# Fitting a helical minibinder to an archaeal Roadblock/LAMTOR2 protein

How do you cover a partly greasy helix while accommodating the polar groups around it? That is the problem posed by this site on an archaeal Roadblock/LAMTOR2 domain-containing protein. Its helical surface mixes methionine and isoleucine with small residues and a glutamate, while the nearby loops offer arginines, a histidine and backbone hydrogen-bonding groups.

Target sequence: MVEYLALEEVLDEIRSIPSVYEVTVVSRSGMHIAGDAPKGVHLETFVAMSAILLGAAETATGELKDKLQYVAIELTRGRMMLVSAGARALLVLTASKDVPTQDLAAKAKDFASKIAEKI

Starting binder, 71 residues: SPMTLKEQYEKLMKKLKKMSREEKDEEIKEEAEQLIEVLEGFYGVTDDEDNIKAIINGIKAVIKLLEEANQ

Predicted complex (target, then binder):
């Protein structure tokens, strides 16, 4: 389908960013839509728990009268970031810590918007 | 009639808990028990249908992980 090719073009653009390791598109129901899970992880667990992480963050912050922007997870050797991609999906990135979190988040929000248009 | 999300959750969580109790590898068992606590805890506080579906798919994923660990 033309829309599937357009989605893969967006993912290829994200993958071209030097600090980005892996890109995964996940439904809010915890199913794999597109992209690759990080090497060495069990795909089904990774995508289900990623959706749960974002849902839990939204739940935990729902009473704060503020708007959740992203979830960033700092690892010893990298960073993981979760961003809503429209109402029905999320974008999950793994990346190096060489790029400031705010710069990565700005790019991730842009890409998530493009992904939302394609699904 | 098709199973409700609550019925699916209850059936799968019961199966997962049984598999976890029977797991002989203590590291794998402890990991499964920690995941069960997270899934059960979130189920108890969310009314969002997508979150409930993600929890159900998480339970299925841990079941599959336990099945693969015993091959």
């Amino acid at each position: 389908m033309v829309e599937y090719l357009a989605l893969e073009e967006v993912l290829d653009e994200i993958r071209s960013i030097p600090s980005v390791y892996e890109v995964t598109v996940v439904s809010r129901s915890g199913m794999h839509i597109a992209g690759d899970a990080p090497k060495g992880v069990h795909l089904e667990t990774f995508v289900a728990m990623s959706a749960i992480l974002l849902g839990a963050a939204e739940t935990a912050t729902g009473e704060l009268k503020d708007k959740l922007q992203y979830v960033a997870i700092e690892l010893t050797r990298g960073r993981m970031m979760l961003v809503s991609a429209g109402a029905r999906a999320l974008l999950v990135l793994t990346a190096s810590k060489d790029v400031p979190t705010q710069d990565l988040a700005a790019k991730a929000k842009d890409f998530a918007s493009k992904i939302a248009e394609k699904i | 009639s098709p199973m409700t999300l609550k019925e699916q959750y209850e059936k799968l969580m019961k199966k997962l808990k049984k598999m976890s109790r029977e797991e002989k590898d203590e590291e794998i068992k402890e990991e499964a028990e920690q995941l069960i606590e997270v899934l059960e805890g979130f189920y108890g506080v969310t009314d969002d249908e997508d979150n409930i579906k993600a929890i159900i798919n998480g339970i299925k994923a841990v079941i599959k992980l336990l099945e693969e660990a015993n091959q």

All structures and binding changes here come from computational predictions for each variant, not from measurements.

The binder meets the target with helices 2 and 3. On helix 2, Phe42 lies against target Ile52, Gly55 and Ala56. Helix 3 runs from the target loop around Ser29 to target Glu44. Every mutation is in the binder, and each design is built on, and compared with, the running best.

## 1. Leu65Val

Leu65Val, in helix 3, leaves predicted affinity about the same. Leucine only grazes target His42 and Thr45, and the shorter valine does likewise, so there seems to be little packing to lose. Binder Asn57 loses contact with target Met31 at no evident cost. The starting design remains the running best.

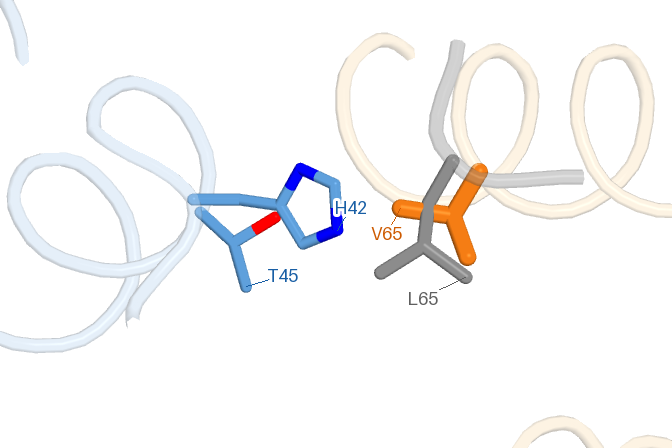
Leu65Val beside target His42 and Thr45, with the old side chain in gray, the new one in orange and target residues in blue. Each close-up shows one of several predicted models, with close polar atoms joined by dashes; the description keeps to bonds found in a majority of the models.

## 2. Gly58Tyr and Ala61Asn

With Gly58Tyr and Ala61Asn in helix 3, predicted affinity falls sharply. Originally, Gly58 skims target Ala48 and Ala61 sits against target Glu44 and Thr45. The mutant cannot be placed reliably on the target. Larger side chains may hold the helices apart, but the pair does not show which is responsible. Neither is kept.

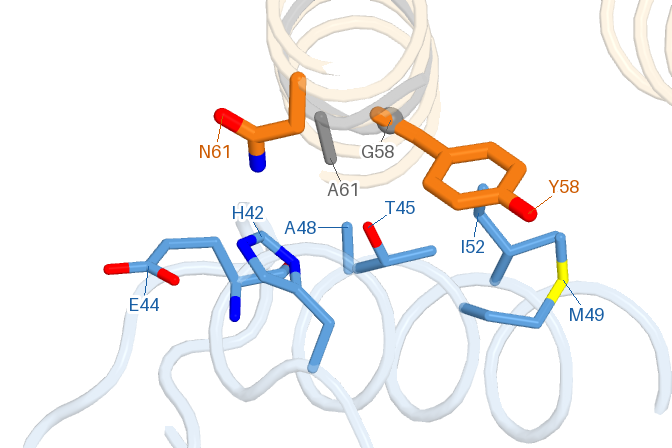
Gly58Tyr and Ala61Asn with target His42, Glu44, Thr45, Ala48, Met49 and Ile52.

## 3. Phe42Gln and Ala61Ile

Combining Phe42Gln in helix 2 with Ala61Ile in helix 3 is predicted to be severely damaging. No dependable binding arrangement emerges, so only the old contacts offer clues. Polar glutamine is probably a poor substitute for a ring lying over target Ile52, Gly55 and Ala56, and branched isoleucine may crowd target Glu44 and Thr45. Either could account for the loss, and both are dropped.

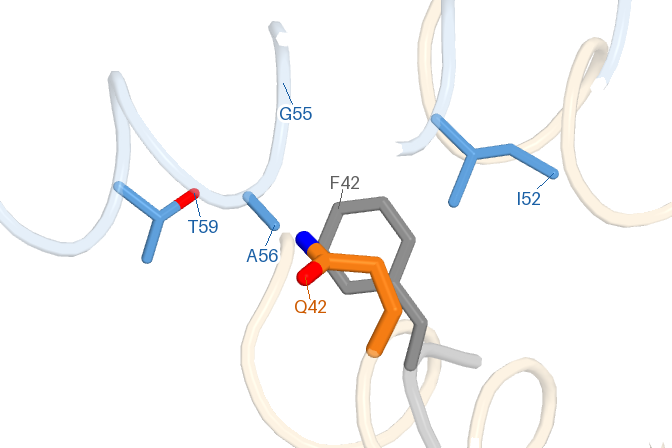
Phe42Gln with target Ile52, Gly55, Ala56 and Thr59.

## 4. Leu35Val and Lys53Glu

Leu35Val in helix 2 and Lys53Glu in helix 3 are predicted to be tolerated, with no real gain. Residue 35 brushes target Met49 in both forms, and residue 53 stays against target Ser29 despite the charge reversal. That contact apparently does not need a positive charge. The running best is unchanged.

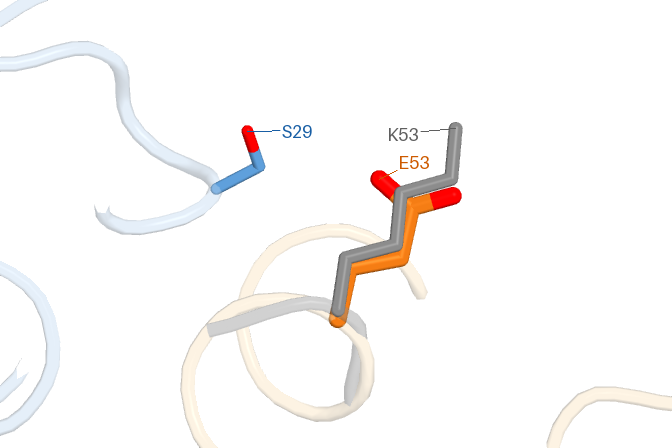
Lys53Glu with target Ser29.

## 5. Ala54Met

Predicted affinity falls with Ala54Met in helix 3. Alanine nestles against target Ser29, close enough for a hydrogen bond between their backbones. With methionine, the binder's placement becomes uncertain. A long side chain plausibly obstructs this close approach, and alanine stays.

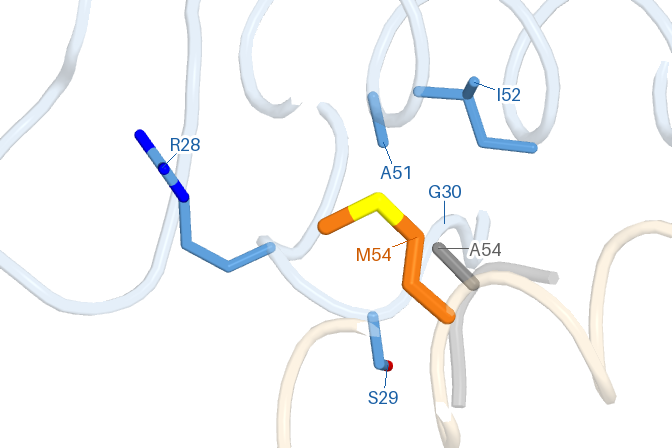
Ala54Met with target Arg28, Ser29, Gly30, Ala51 and Ile52.

## 6. Asp50Trp

Asp50Trp, in helix 3, makes little difference to predicted affinity. Aspartate rests against target Arg28, while tryptophan also reaches target Ser29 and Arg88. An aromatic ring can lie favorably against arginine, but that benefit may be offset by removing a negative charge near positive residues. The mutation is not adopted here.

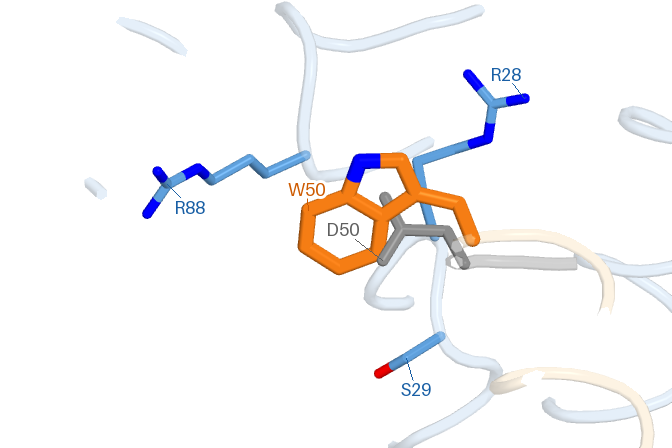
Asp50Trp with target Arg28, Ser29 and Arg88.

## 7. Leu39Met

With Leu39Met in helix 2, predicted affinity rises. Leucine makes only glancing contact with target Met49 and Ile52, whereas methionine settles against Ile52. Binder Ile55 now meets that same isoleucine. Methionine's longer, flexible chain probably reaches nonpolar surface that branched leucine cannot cover well. This design becomes the running best.

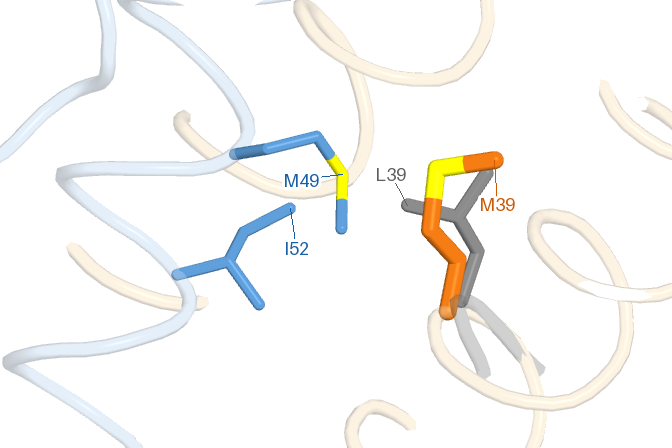
Leu39Met with target Met49 and Ile52.

## 8. Ala54Ser and Ala61Arg

The helix 3 pair Ala54Ser and Ala61Arg is predicted to be very damaging. Ala54 normally meets target Ser29, and Ala61 meets target Glu44 and Thr45, but the mutant yields no trustworthy complex. Serine adds a hydroxyl that may lack a partner, and arginine adds considerable bulk. Their effects cannot be separated here, and both alanines remain.

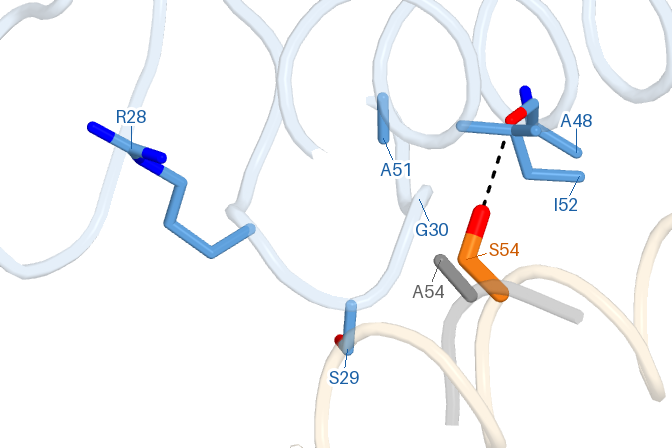
Ala54Ser with target Arg28, Ser29, Gly30, Ala48, Ala51 and Ile52.

## 9. Val38Glu and Met39Leu

When Val38Glu accompanies the reversion Met39Leu in helix 2, predicted affinity falls. Valine's light touch on target Met49 disappears with glutamate, and leucine again only grazes target Met49 and Ile52. Binder Leu35 and Phe42 also lose packing against target Met49 and Thr59, respectively. Undoing the gain of design 7 could explain this, so glutamate's own effect is unclear. Neither change is carried forward.

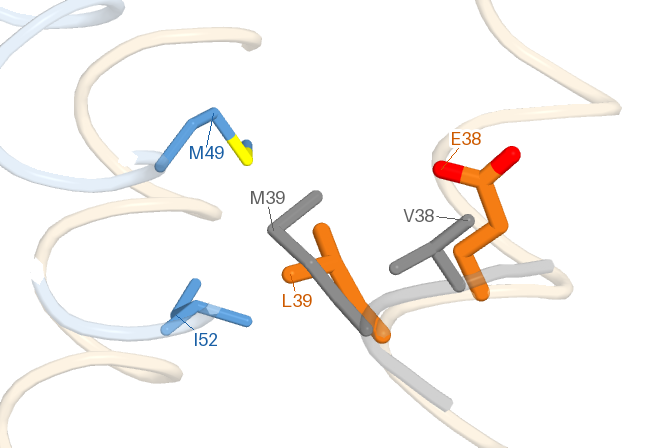
Met39Leu and Val38Glu with target Met49 and Ile52.

## 10. Leu35Lys and Lys53Met

Together, Leu35Lys in helix 2 and Lys53Met in helix 3 are predicted to be advantageous. Both positions keep their partners, target Met49 and Ser29 respectively, and binder Val38 gains packing against Met49. Lysine's hydrocarbon stem can cover a methionine while its charged tip stays in water, and Met53 may be easier to bury beside the loop than a charged residue. Neither can be credited alone, and both join the running best.

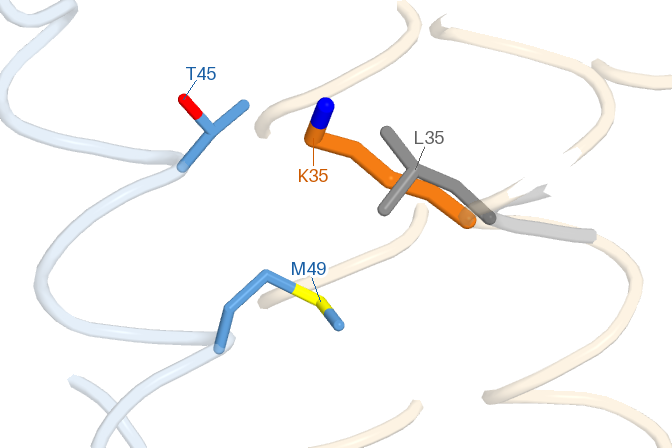
Leu35Lys with target Thr45 and Met49.

## 11. Ala61Arg

On its own, Ala61Arg makes predicted affinity fall steeply. One might expect arginine to pair with target Glu44, but alanine's fit against target Glu44 and Thr45 gives way to a complex too uncertain to interpret. Lack of room on this face of helix 3 is the likely reason, consistent with the designs carrying asparagine or isoleucine here. Arginine could also account for design 8, leaving Ala54Ser unresolved. Ala61 is retained.

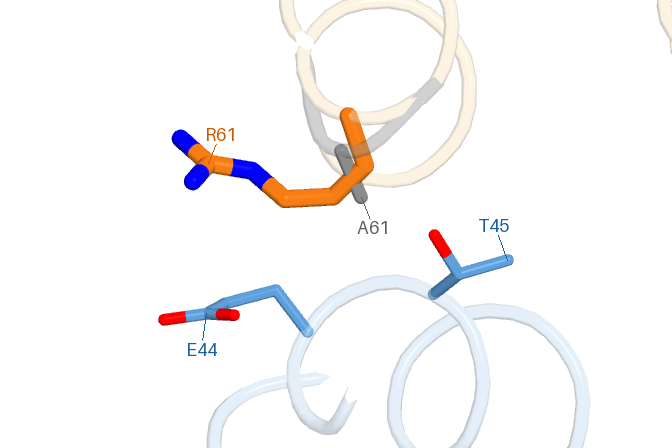
Ala61Arg with target Glu44 and Thr45.

## 12. Ile55Gln

Ile55Gln, in helix 3, is predicted to be damaging. Glutamine still touches target Ile52, binder Asn51 gains hydrogen bonds to the backbone of target Ala51 and Ile52, and binder Lys35 reaches target Thr45. However, binder Met39 loses its packing against Ile52, and binder Phe42 loses target Gly55 and Thr59. A polar amide seems to disturb the hydrophobic cluster by more than the new bonds repay, so isoleucine stays.

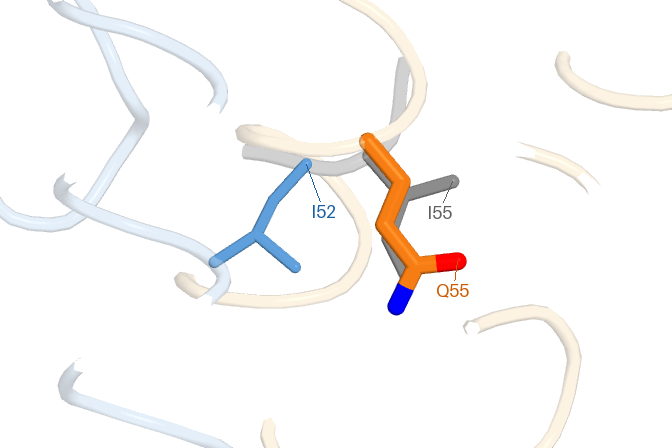
Ile55Gln with target Ile52.

## 13. Ala54Leu and Lys64Ile

Placing Ala54Leu and Lys64Ile in helix 3 causes a large fall in predicted affinity. Leucine keeps alanine's contact with target Ser29 and adds target Ala51 and Ile52. Isoleucine trades lysine's packing and salt bridge with target Glu44 for contact with target His42. Meanwhile, binder Val38, Asp50 and Met53 lose their packing against target Met49, Arg28 and Ser29, respectively. Leucine may act as a wedge, and the lost charge pair may matter too. Both mutations are discarded.

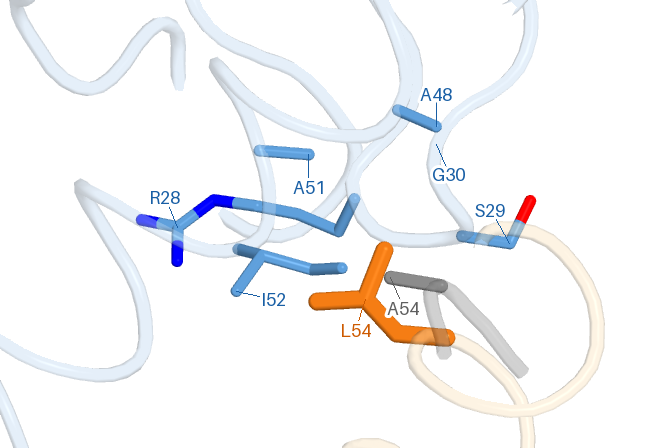
Ala54Leu with target Arg28, Ser29, Gly30, Ala48, Ala51 and Ile52.

## 14. Arg21Ser and Asp50Trp

Pair Arg21Ser with Asp50Trp, and predicted affinity rises. Position 21, in helix 1, has no persistent target contact in either form. Tryptophan again extends the contact at position 50 from target Arg28 to Ser29 and Arg88, and binder Lys35 picks up target Thr45.

Because Asp50Trp was neutral in design 6, its contacts alone do not explain the gain. The intervening mutations may help the ring contribute, or Arg21Ser may act indirectly. Both changes enter the running best.

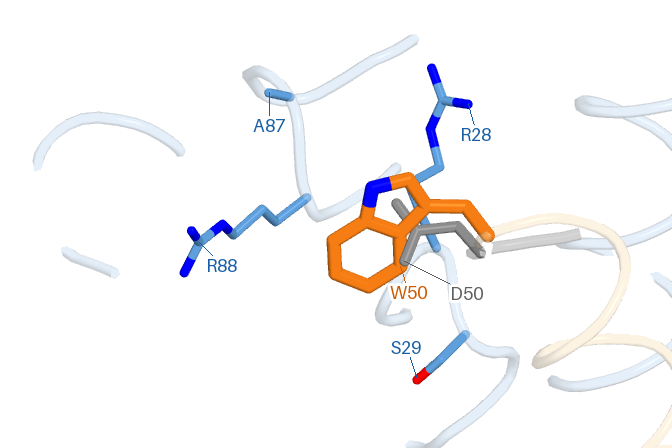
Asp50Trp with target Arg28, Ser29, Ala87 and Arg88.

## 15. Trp50Asp and Leu65Val

Trp50Asp and Leu65Val, toward opposite ends of helix 3, are predicted to be damaging. Aspartate keeps target Arg28 and forms a salt bridge with target Arg88, but lacks the ring's wider coverage. Valine, like leucine, contacts target His42. Binder Ala54 regains its backbone hydrogen bond to target Ser29, while binder Lys35 loses target Thr45 and binder Glu68 loses its hydrogen bond to His42. The new polar contacts apparently fail to cover these losses, and the running best stands.

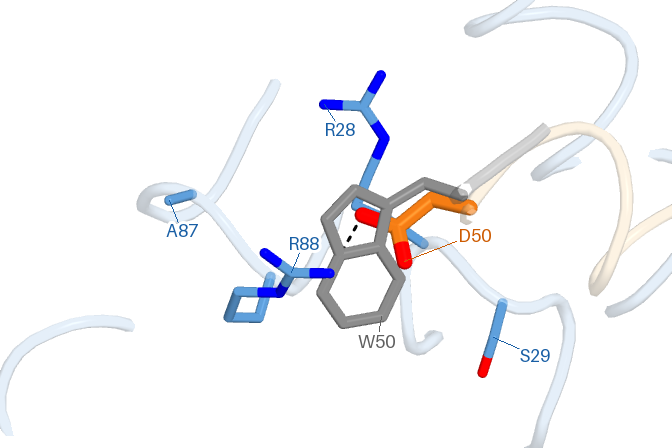
Trp50Asp with target Arg28, Ser29, Ala87 and Arg88.

## 16. Asn57Thr

After Asn57Thr in helix 3, predicted affinity falls. Both side chains hydrogen-bond to the backbone of target Ser29, but threonine lies against target Gly30 where asparagine reaches target Met31. Asparagine's reach and bonding geometry may suit the loop better, since losing the Met31 contact had no evident cost in design 1. Asn57 is kept.

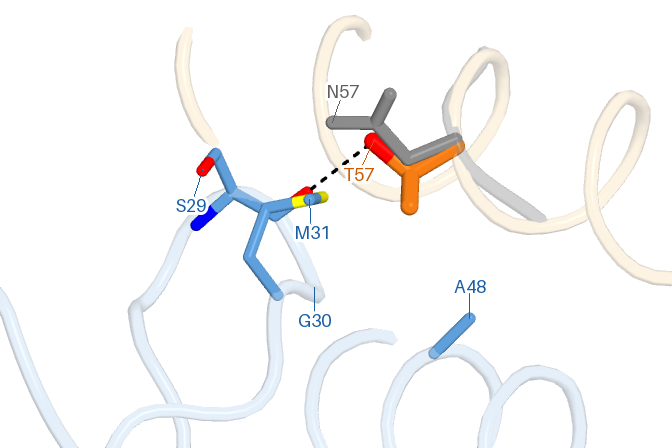
Asn57Thr with target Ser29, Gly30, Met31 and Ala48.

## 17. Leu65Val and Glu68Asp

Shortening two helix 3 side chains through Leu65Val and Glu68Asp is predicted to be damaging. Valine preserves contact with target His42, but aspartate loses glutamate's hydrogen bond to it. Binder Lys64 also loses its salt bridge to target Glu44, and binder Lys35 leaves target Thr45. Aspartate may simply be too short, although Leu65Val was tested alone only in the starting design. Neither is adopted.

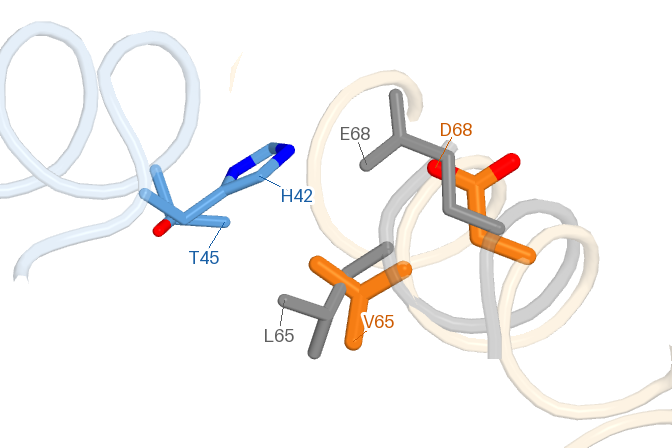
Leu65Val and Glu68Asp with target His42 and Thr45.

## 18. Met39Leu and Trp50Asp

With the reversions Met39Leu and Trp50Asp, predicted affinity falls a long way. Leucine merely skims target Met49 and Ile52, aspartate retains only target Arg28, and binder Phe42 loses target Thr59. The size of the loss probably reflects thinner packing on the target's helix and loops at once. Met39 and Trp50 remain.

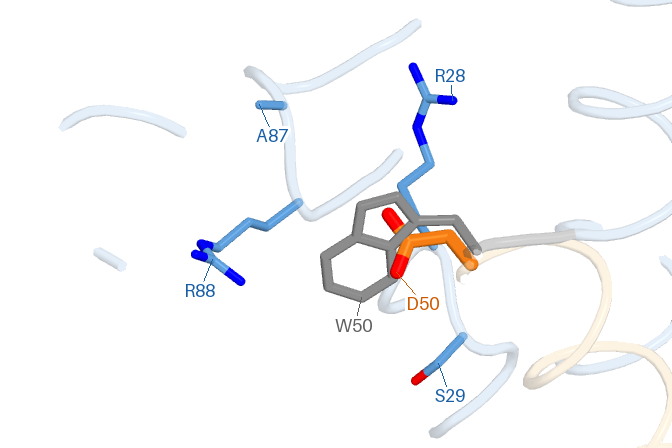
Trp50Asp with target Arg28, Ser29, Ala87 and Arg88.

## What this target wants from a binder

The overall best is design 14, which carries Arg21Ser, Leu35Lys, Leu39Met, Asp50Trp and Lys53Met. Its predicted affinity is far above that of the start, and its interface is modelled with confidence.

Final sequence: SPMTLKEQYEKLMKKLKKMSSEEKDEEIKEEAEQKIEVMEGFYGVTDDEWNIMAIINGIKAVIKLLEEANQ

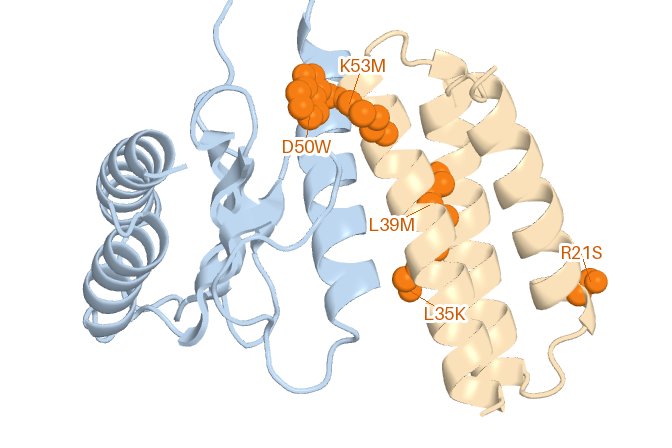
The whole final complex, with the target in pale blue, the binder in pale orange and side chains that differ from the start as orange spheres.

The predictions favor a hydrophobic cluster around target Ile52, built from flexible methionine at binder position 39, isoleucine at 55 and phenylalanine at 42, whose ring extends over target Gly55, Ala56 and Thr59. Alongside it, binder Lys35 and Val38 cover target Met49.

At the target's loops, they favor binder Asn57 bonding to the backbone of target Ser29. Binder Met53 against that serine and Trp50 against target Arg28 and Arg88 also belong to the preferred set, though each brought a gain only with another mutation. Farther along helix 3, long charged side chains appear useful, with Lys64 reaching target Glu44 and Glu68 reaching target His42.

The predictions argue against enlarging binder Ala54 or Ala61, putting polar groups into the hydrophobic cluster, or shortening the side chains that reach polar partners. An added contact or hydrogen bond is not enough to raise predicted affinity, so always check what happens to the packing around it.